# Tuning a helical minibinder against an SCP2 domain

The target is an SCP2 domain-containing protein from Alphaproteobacteria, and the starting design is a 74-residue minibinder with three helices.

Target sequence: MTFEDLSPQQLLSALATYLEKEVSGASPIGAILKFEYPDGGWLVIDGTGSTNRISQKDEDADCVVSLPLETHAQMLRFELDQTTAFREGRMRIKGNIAVALRLAPLISKAFRIPGEDA

Starting design: MSAEELFRAFAEEMRRELEEYIRAMGSITERDLRFMALVYAYQRFEEEPMADMSREELDRAMEEEAEKILAELS

Here is the predicted structure of the unmutated complex.
């Protein structure tokens, strides 16, 4: 089973769990970063407090990244780089663009779903 | 506002965001810096779409604009 077998809601939940594990113990990003998915849903990283907090609610953010769930999964698996995704029109970014760049250094492990081999 | 003034305003906005990023993170890779410039270049032209450009022509124009932004910041 791969992430491509998941429904959009299942994939969103898996991404939320993954990102929470990756950022909850990390230094706060100092801003609010929102991922907006055309297939539905949001992931918001609120790094304005002492920790990074993840939510799935549509909130105002300093930077909004719009991309398909599967595109984001590919990027978090290190299978698609951000420049390629942007040039191909698969990703849009609005607001303080540098905020989006603060996430990548916090990511240490490639995204995997339960039961998936590396 | 003239085209030159608009360009300088976009470059200054990027400069401020870059300074905040470096203050928070310590440094920026050349790859990430070029990515920022590219996104800013597209943002500049997104409000005035080039109706007659192919995708390849648009990409080339945006890459040239990104290089101008990087030169202004250096």
């Amino acid at each position: 089973m791969t992430f491509e077998d998941l429904s959009p809601q299942q994939l969103l939940s898996a991404l939320a769990t993954y990102l929470e594990k990756e950022v909850s113990g990390a230094s706060p990003i100092g801003a609010i970063l929102k991922f907006e998915y055309p297939d539905g849903g949001w992931l918001v990283i609120d790094g304005t407090g002492s920790t990074n907090r993840i939510s799935q609610k549509d909130e105002d953010a300093d930077c909004v990244v719009s991309l398909p769930l599967e595109t984001h999964a590919q990027m978090l698996r290190f299978e698609l780089d951000q420049t390629t995704a942007f040039r191909e029109g698969r990703m849009r970014i609005k607001g303080n663009i540098a905020v989006a760049l603060r996430l990548a250094p916090l990511i240490s492990k490639a995204f995997r779903i339960p039961g998936e081999d590396a | 506002m003239s085209a030159e003034e608009l360009f300088r305003a976009f470059a200054e906005e990027m400069r401020r965001e870059l300074e905040e990023y470096i203050r928070a993170m310590g440094s920026i890779t050349e790859r990430d810096l070029r990515f920022m410039a590219l996104v800013y270049a597209y943002q500049r032209f997104e409000e005035e779409p080039m109706a007659d450009m192919s995708r390849e022509e648009l990409d080339r124009a945006m890459e040239e604009e990104a290089e101008k932004i990087l030169a202004e910041l250096s």

The binder's second helix makes most of the contacts. Its Phe35 sits among the target's Gln82, Thr83, Phe86, Met91, Ile93 and Leu101, with Leu38 and Val39 alongside. From the first helix, Tyr21 lies against the target's Ala98, Leu101 and Arg102, while the third helix reaches target Arg87.

All structures and binding outcomes here are computed, not measured. Each round mutates the parent, meaning the best design so far, and is compared with it.

## Round 1: L38F/E46F

One would expect this variant to bind far more weakly than the parent. Binder Phe38 keeps the leucine's contacts with target Phe86 and Arg87 and adds Thr83. Replacing binder Glu46, however, removes a salt bridge to target Lys94, and the new ring finds no partner. The lost charge pair or the bulk at position 38 could be responsible. The parent stays.

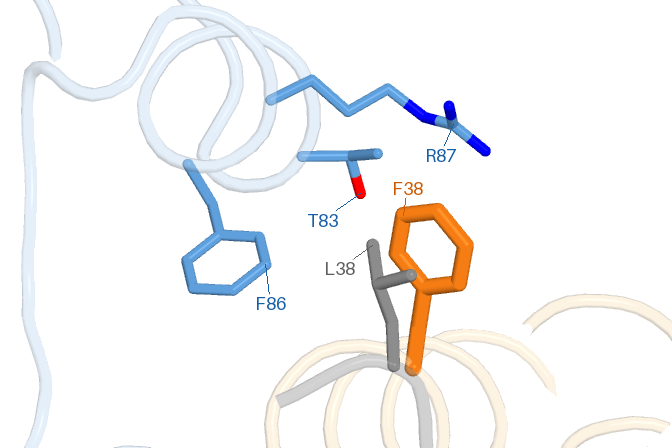
L38F beside target Thr83, Phe86 and Arg87, with the old side chain in gray, the new one in orange and target residues in blue. The close-ups each come from a single predicted structure, whose polar contacts are dashed; a bond that most other predictions lack is treated as absent in the text.

## Round 2: L38F/E63P

Predicted affinity goes down, so the parent stays. Binder Phe38 again meets target Phe86 and Arg87, but Pro63 cannot make the glutamate's salt bridge to that arginine, and binder Val39 loses target Ile93. Proline also lacks the backbone NH that a helix uses for hydrogen bonding, so it may disturb the third helix.

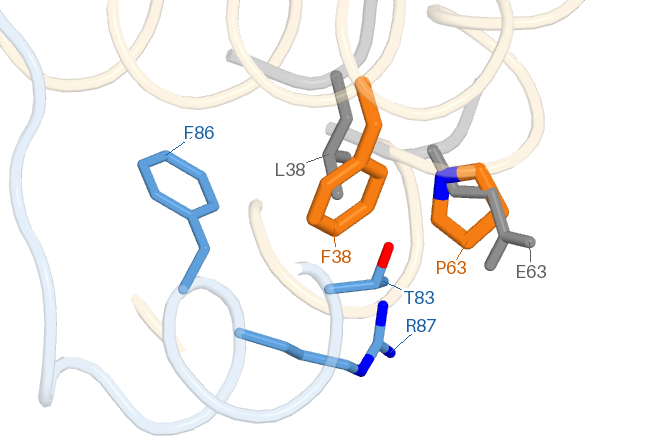
L38F and E63P with target Thr83, Phe86 and Arg87.

## Round 3: R31N/L38I

The modeled complex suggests that these mutations leave binding about the same. Binder Arg31 only grazes target Asp81, so asparagine gives up little. Ile38 touches target Phe86 and Arg87 as leucine does, consistent with an even trade between similarly sized hydrophobic side chains. Neither mutation is kept.

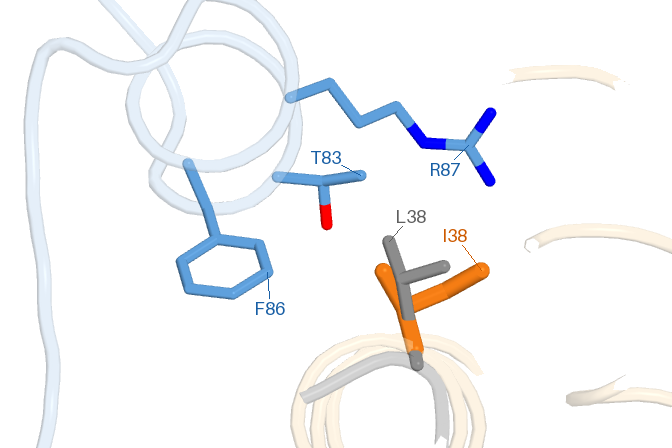
L38I with target Thr83, Phe86 and Arg87.

## Round 4: L6K/A24V/L38M/D59E

With these mutations, the target is predicted to find the binder a tighter partner. Binder Val24 rests against target Arg102, which alanine hardly reaches. Flexible Met38 adds target Thr83 to Phe86 and Arg87. Glu59, one carbon longer than aspartate, forms a salt bridge with that arginine, while the binder's Glu63 and Arg55 lose their polar bonds to it. Binder Tyr21 gains a hydrogen bond to the backbone of target Leu101, and position 6 stays off the interface.

Longer reach at several sites plausibly helps, though no single mutation can take the credit. This variant becomes the parent.

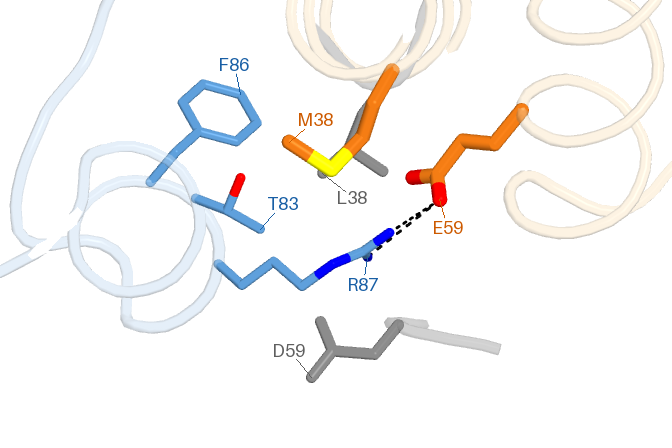
L38M and D59E with target Thr83, Phe86 and Arg87.

## Round 5: M36Y/Q43N

The computed verdict is essentially unchanged binding, and the parent stays. Binder Tyr36 adds target Ile97 to the methionine's contacts with Ala98 and Leu101. Asn43 preserves the hydrogen bond to the backbone of target Ile93, and binder Tyr42 now engages target Arg92. Meanwhile, binder Glu17 loses target Asn96 and Ile97, and Tyr21 loses its hydrogen bond. Gains and losses may cancel.

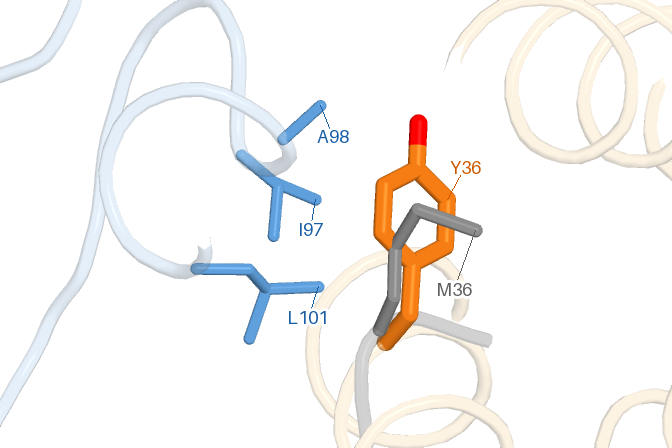
M36Y with target Ile97, Ala98 and Leu101.

## Round 6: E17N/F35N

This pair is predicted to bind far worse than the parent and is dropped. Binder Asn17 touches target Ala98 instead of Asn96 and lacks the hydrogen bond to Ile97. Small, polar Asn35 only brushes the site that phenylalanine fills, losing target Phe86, Met91 and Ile93 altogether. Hydrogen bonds from binder Tyr21 and Asp32 also vanish. Emptying this largely hydrophobic site is the likeliest cause, although the mutations are not tested separately.

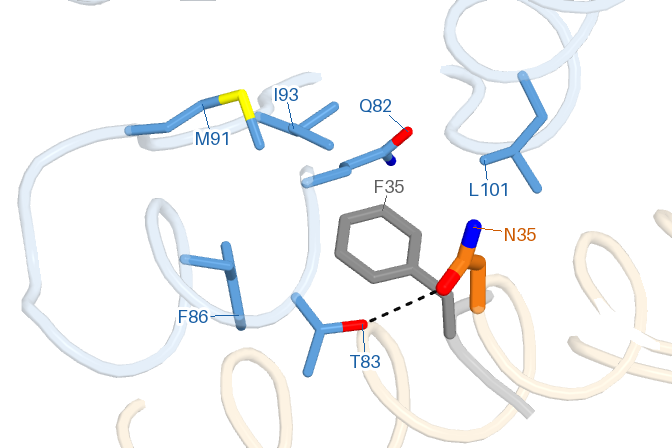
F35N with target Gln82, Thr83, Phe86, Met91, Ile93 and Leu101.

## Round 7: V24A/D32Q/M36L/Y40I

Expect much weaker binding from this variant. Binder Ala24 falls short of target Arg102, and Gln32 loses the aspartate's hydrogen bond to target Gln82. Leu36 touches target Ile97 instead of Ala98 and Leu101, while Ile40 scarcely reaches Ile97. The binder settles into a different position, suggesting that these contacts together help seat it. The parent stays.

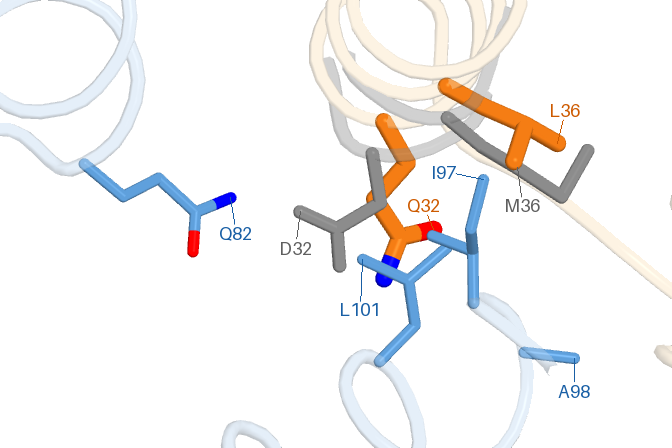
M36L and D32Q with target Gln82, Ile97, Ala98 and Leu101.

## Round 8: Y21I/F35T/Y42F/Q43F

Predicted affinity falls steeply, and the variant is dropped. No reliable binding arrangement emerges, so its contacts cannot be read. Chemically, the binder loses its rings at positions 21 and 35, along with the amide at 43 that bonds to target Ile93. Removing both broad aromatic surfaces may leave too little to hold it in place.

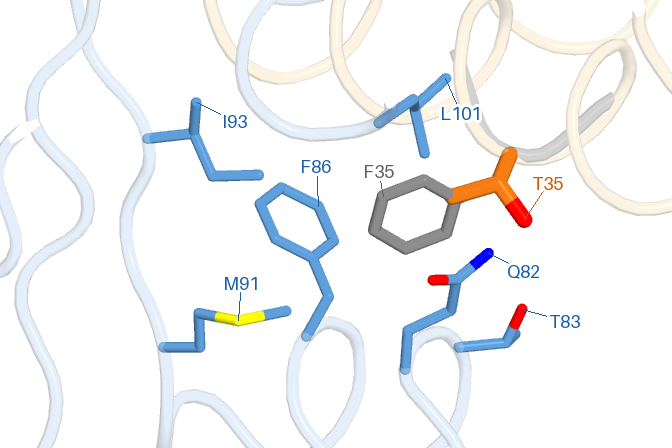
F35T, with the variant laid onto the parent's pose, beside target Gln82, Thr83, Phe86, Met91, Ile93 and Leu101.

## Round 9: E17Q/V24I/Y40K/E59I

The model suggests little change in binding, so the parent stays. Binder Gln17 keeps target Asn96 but loses the hydrogen bond to Ile97, and Ile24 still meets target Arg102. Lys40 gives up target Ile97, and Ile59 gives up the salt bridge to target Arg87.

These losses appear affordable, perhaps because binder Phe35 picks up target Ile97 and binder Gln43 bonds to the backbone of target Gly95. A contact seen in a model is not necessarily an essential one.

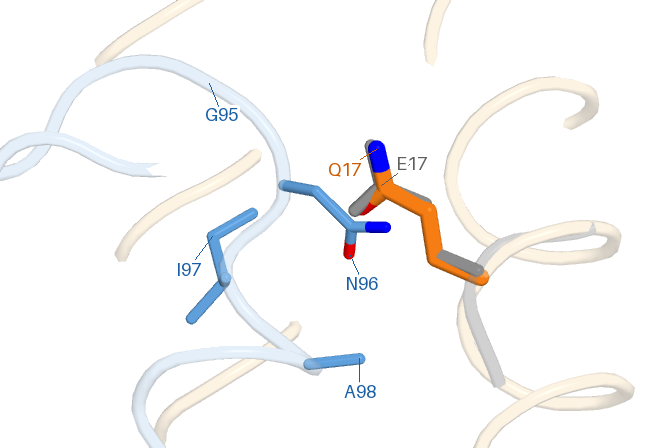
E17Q with target Gly95, Asn96, Ile97 and Ala98.

## Round 10: Y21K/Q43S

This variant is expected to be a much looser partner for the target and is dropped. Binder Lys21 still touches target Leu101 and Arg102, but loses Ala98 and the backbone hydrogen bond. It also replaces a broad ring with a positively charged chain beside an arginine. Ser43 seems too short to keep the hydrogen bond to target Ile93. Either change could contribute.

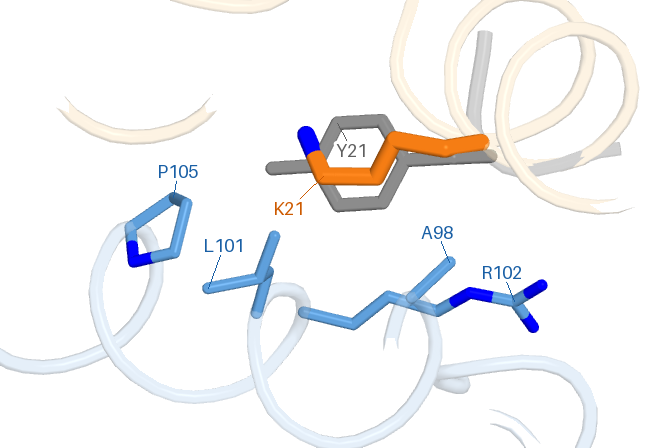
Y21K with target Ala98, Leu101, Arg102 and Pro105.

## Round 11: E17Y/Y21F/M25V/D32E

The predicted verdict is greatly reduced binding, and the parent stays. Binder Tyr17 loses the hydrogen bond to target Ile97. Phe21, lacking a hydroxyl, loses the bond to target Leu101 as well as contact with Arg102. Shorter Val25 misses target Pro105, and longer Glu32 no longer bonds to target Gln82. Even binder Phe35 loses target Phe86. Several modest-looking substitutions seem to add up to a poor fit.

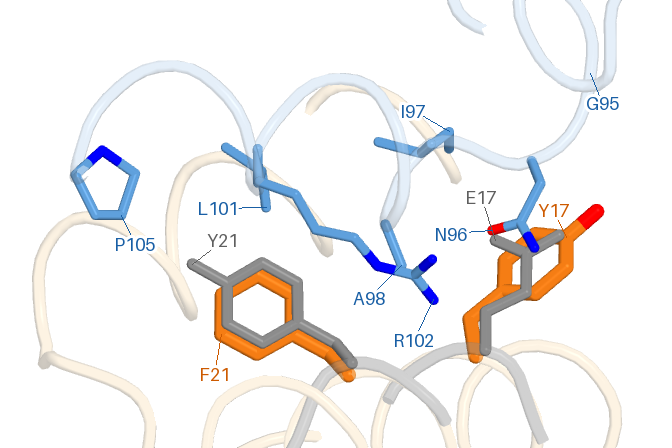
Y21F and E17Y with target Gly95, Asn96, Ile97, Ala98, Leu101, Arg102 and Pro105.

## Round 12: Q43N/M50P

This pair is predicted to bind better and becomes the parent. Binder Asn43 keeps the bond to target Ile93, and binder Tyr42 again lies against target Arg92 and hydrogen-bonds to it. Binder Tyr21 loses its hydrogen bond, and Val24 loses target Arg102.

Pro50 sits in a binder loop away from the target, where it might stiffen the backbone. Since Q43N also appears in the neutral round 5, the contacts alone do not explain the gain.

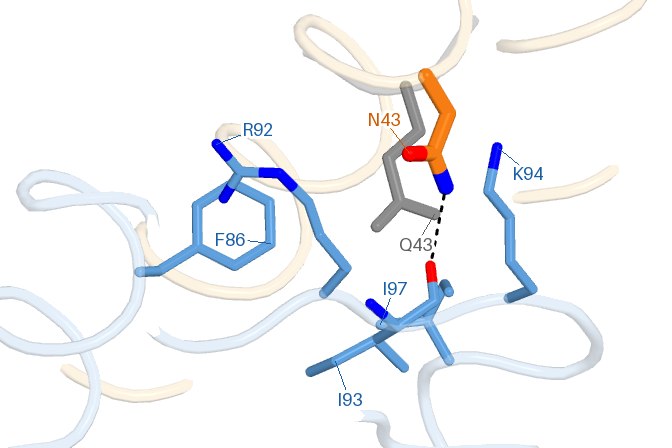
Q43N with target Phe86, Arg92, Ile93, Lys94 and Ile97.

## Round 13: D32N/N43I

One would expect weaker binding here than with the parent, which stays. Binder Asn32 preserves the aspartate's contacts, including the hydrogen bond to target Gln82. Ile43 touches target Ile97, but its side chain cannot hydrogen-bond to Ile93, and binder Tyr42 loses target Arg92. This points to position 43, though the lost charge at 32 may also matter.

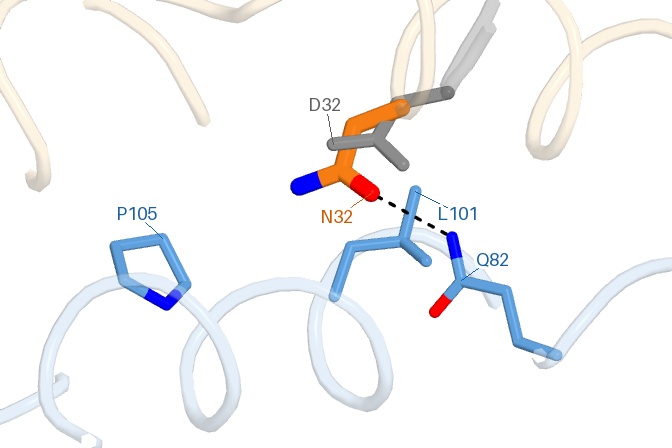
D32N with target Gln82, Leu101 and Pro105.

## Round 14: E17I/R31S/M38I/E59R

Computed affinity drops sharply, so none of these mutations is kept. Binder Ile17 loses the hydrogen bond to target Ile97, Ser31 makes no lasting contact, and Ile38 gives up target Thr83. Arg59 replaces a salt bridge with a positive charge close to target Arg87, although binder Glu56 now pairs with that arginine. Binder Tyr42 also loses target Arg92. Because uncharged Ile59 is tolerated in round 9, repulsion is a more plausible culprit than the missing salt bridge alone.

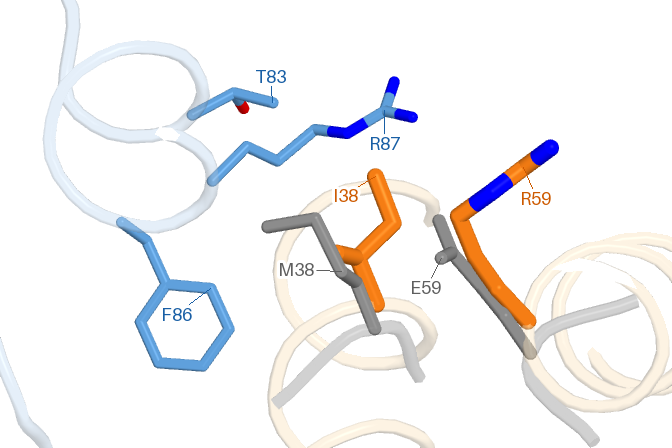
M38I and E59R with target Thr83, Phe86 and Arg87.

## Round 15: Y40I/Y42R

The modeled complex suggests looser binding, and the parent stays. Binder Ile40 only skims target Ile97. Arg42 keeps target Phe86 and bonds to the backbone of Arg87, but abandons Arg92 and brings like charges together. Binder Glu59 also loses its salt bridge. Again, added positive charge near target Arg87 appears unfavorable.

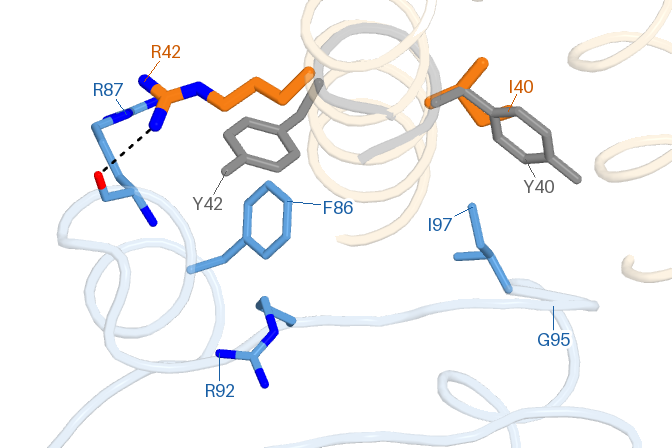
Y42R and Y40I with target Phe86, Arg87, Arg92, Gly95 and Ile97.

## Round 16: E20W/M36Y

With this pair, the target is predicted to gain a tighter partner. Binder Glu20 has a salt bridge to target Arg102, whereas Trp20 spreads its large ring across target Gly30, Ala31, Ala98, Val99 and Arg102. Tyr36 trades target Leu101 for Ile97, and binder Glu17 loses its hydrogen bond.

Covering this mostly nonpolar patch probably outweighs the lost polar bonds, though the tryptophan is never tested alone. Both mutations are kept.

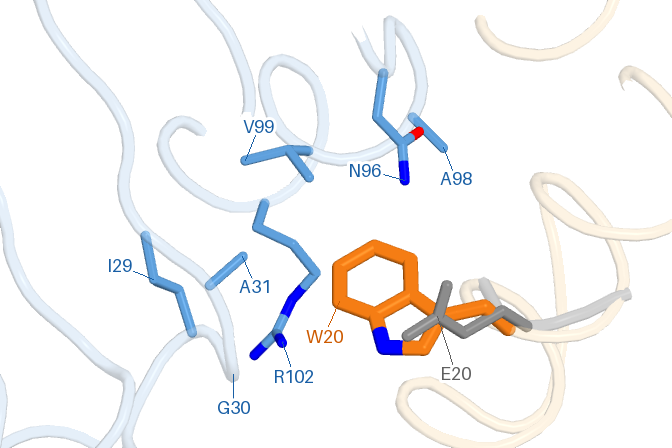
E20W with target Ile29, Gly30, Ala31, Asn96, Ala98, Val99 and Arg102.

## The resulting design

The best design carries L6K/E20W/A24V/M36Y/L38M/Q43N/M50P/D59E. It is predicted to bind far better than the starting design, and its interface is modeled with confidence.

Final design: MSAEEKFRAFAEEMRRELEWYIRVMGSITERDLRFYAMVYAYNRFEEEPPADMSREELERAMEEEAEKILAELS

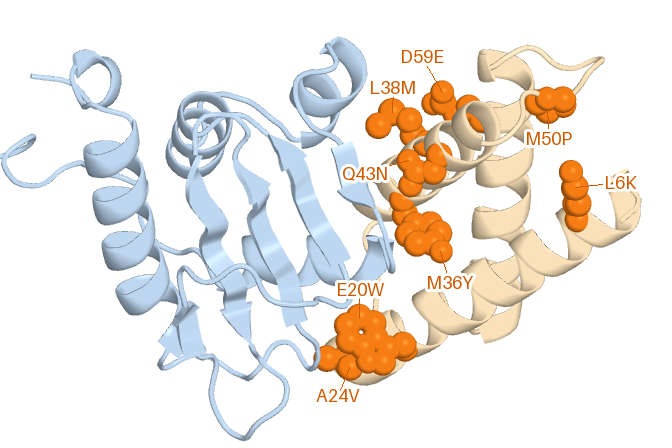
The whole final complex, with the target in pale blue, the binder in pale orange and side chains that differ from the start as orange spheres.

## What this target wants from a binder

The predictions favor an aromatic core. Binder Phe35 fills the site around target Phe86, Met91, Ile93 and Leu101, while Tyr21 covers target Ala98, Leu101 and Arg102. Trp20 extends that surface toward target Gly30, Ala31 and Val99. Hydrophobic side chains at binder positions 25, 36, 38 and 39 complete the packing.

Around this core, the favored polar groups have a particular reach: Asp32 to target Gln82, an amide at 43 to the backbone of target Ile93, and Tyr42 to target Arg92. An acid near target Arg87 suits the site, although Glu59 appears replaceable, as do the binder's Glu17 and Tyr40.

Since every round combines mutations, the warnings are inferences too. The predictions argue against non-aromatic residues at binder positions 21 and 35, losing the amide at 43, proline within the third helix, and new positive charge beside target Arg87.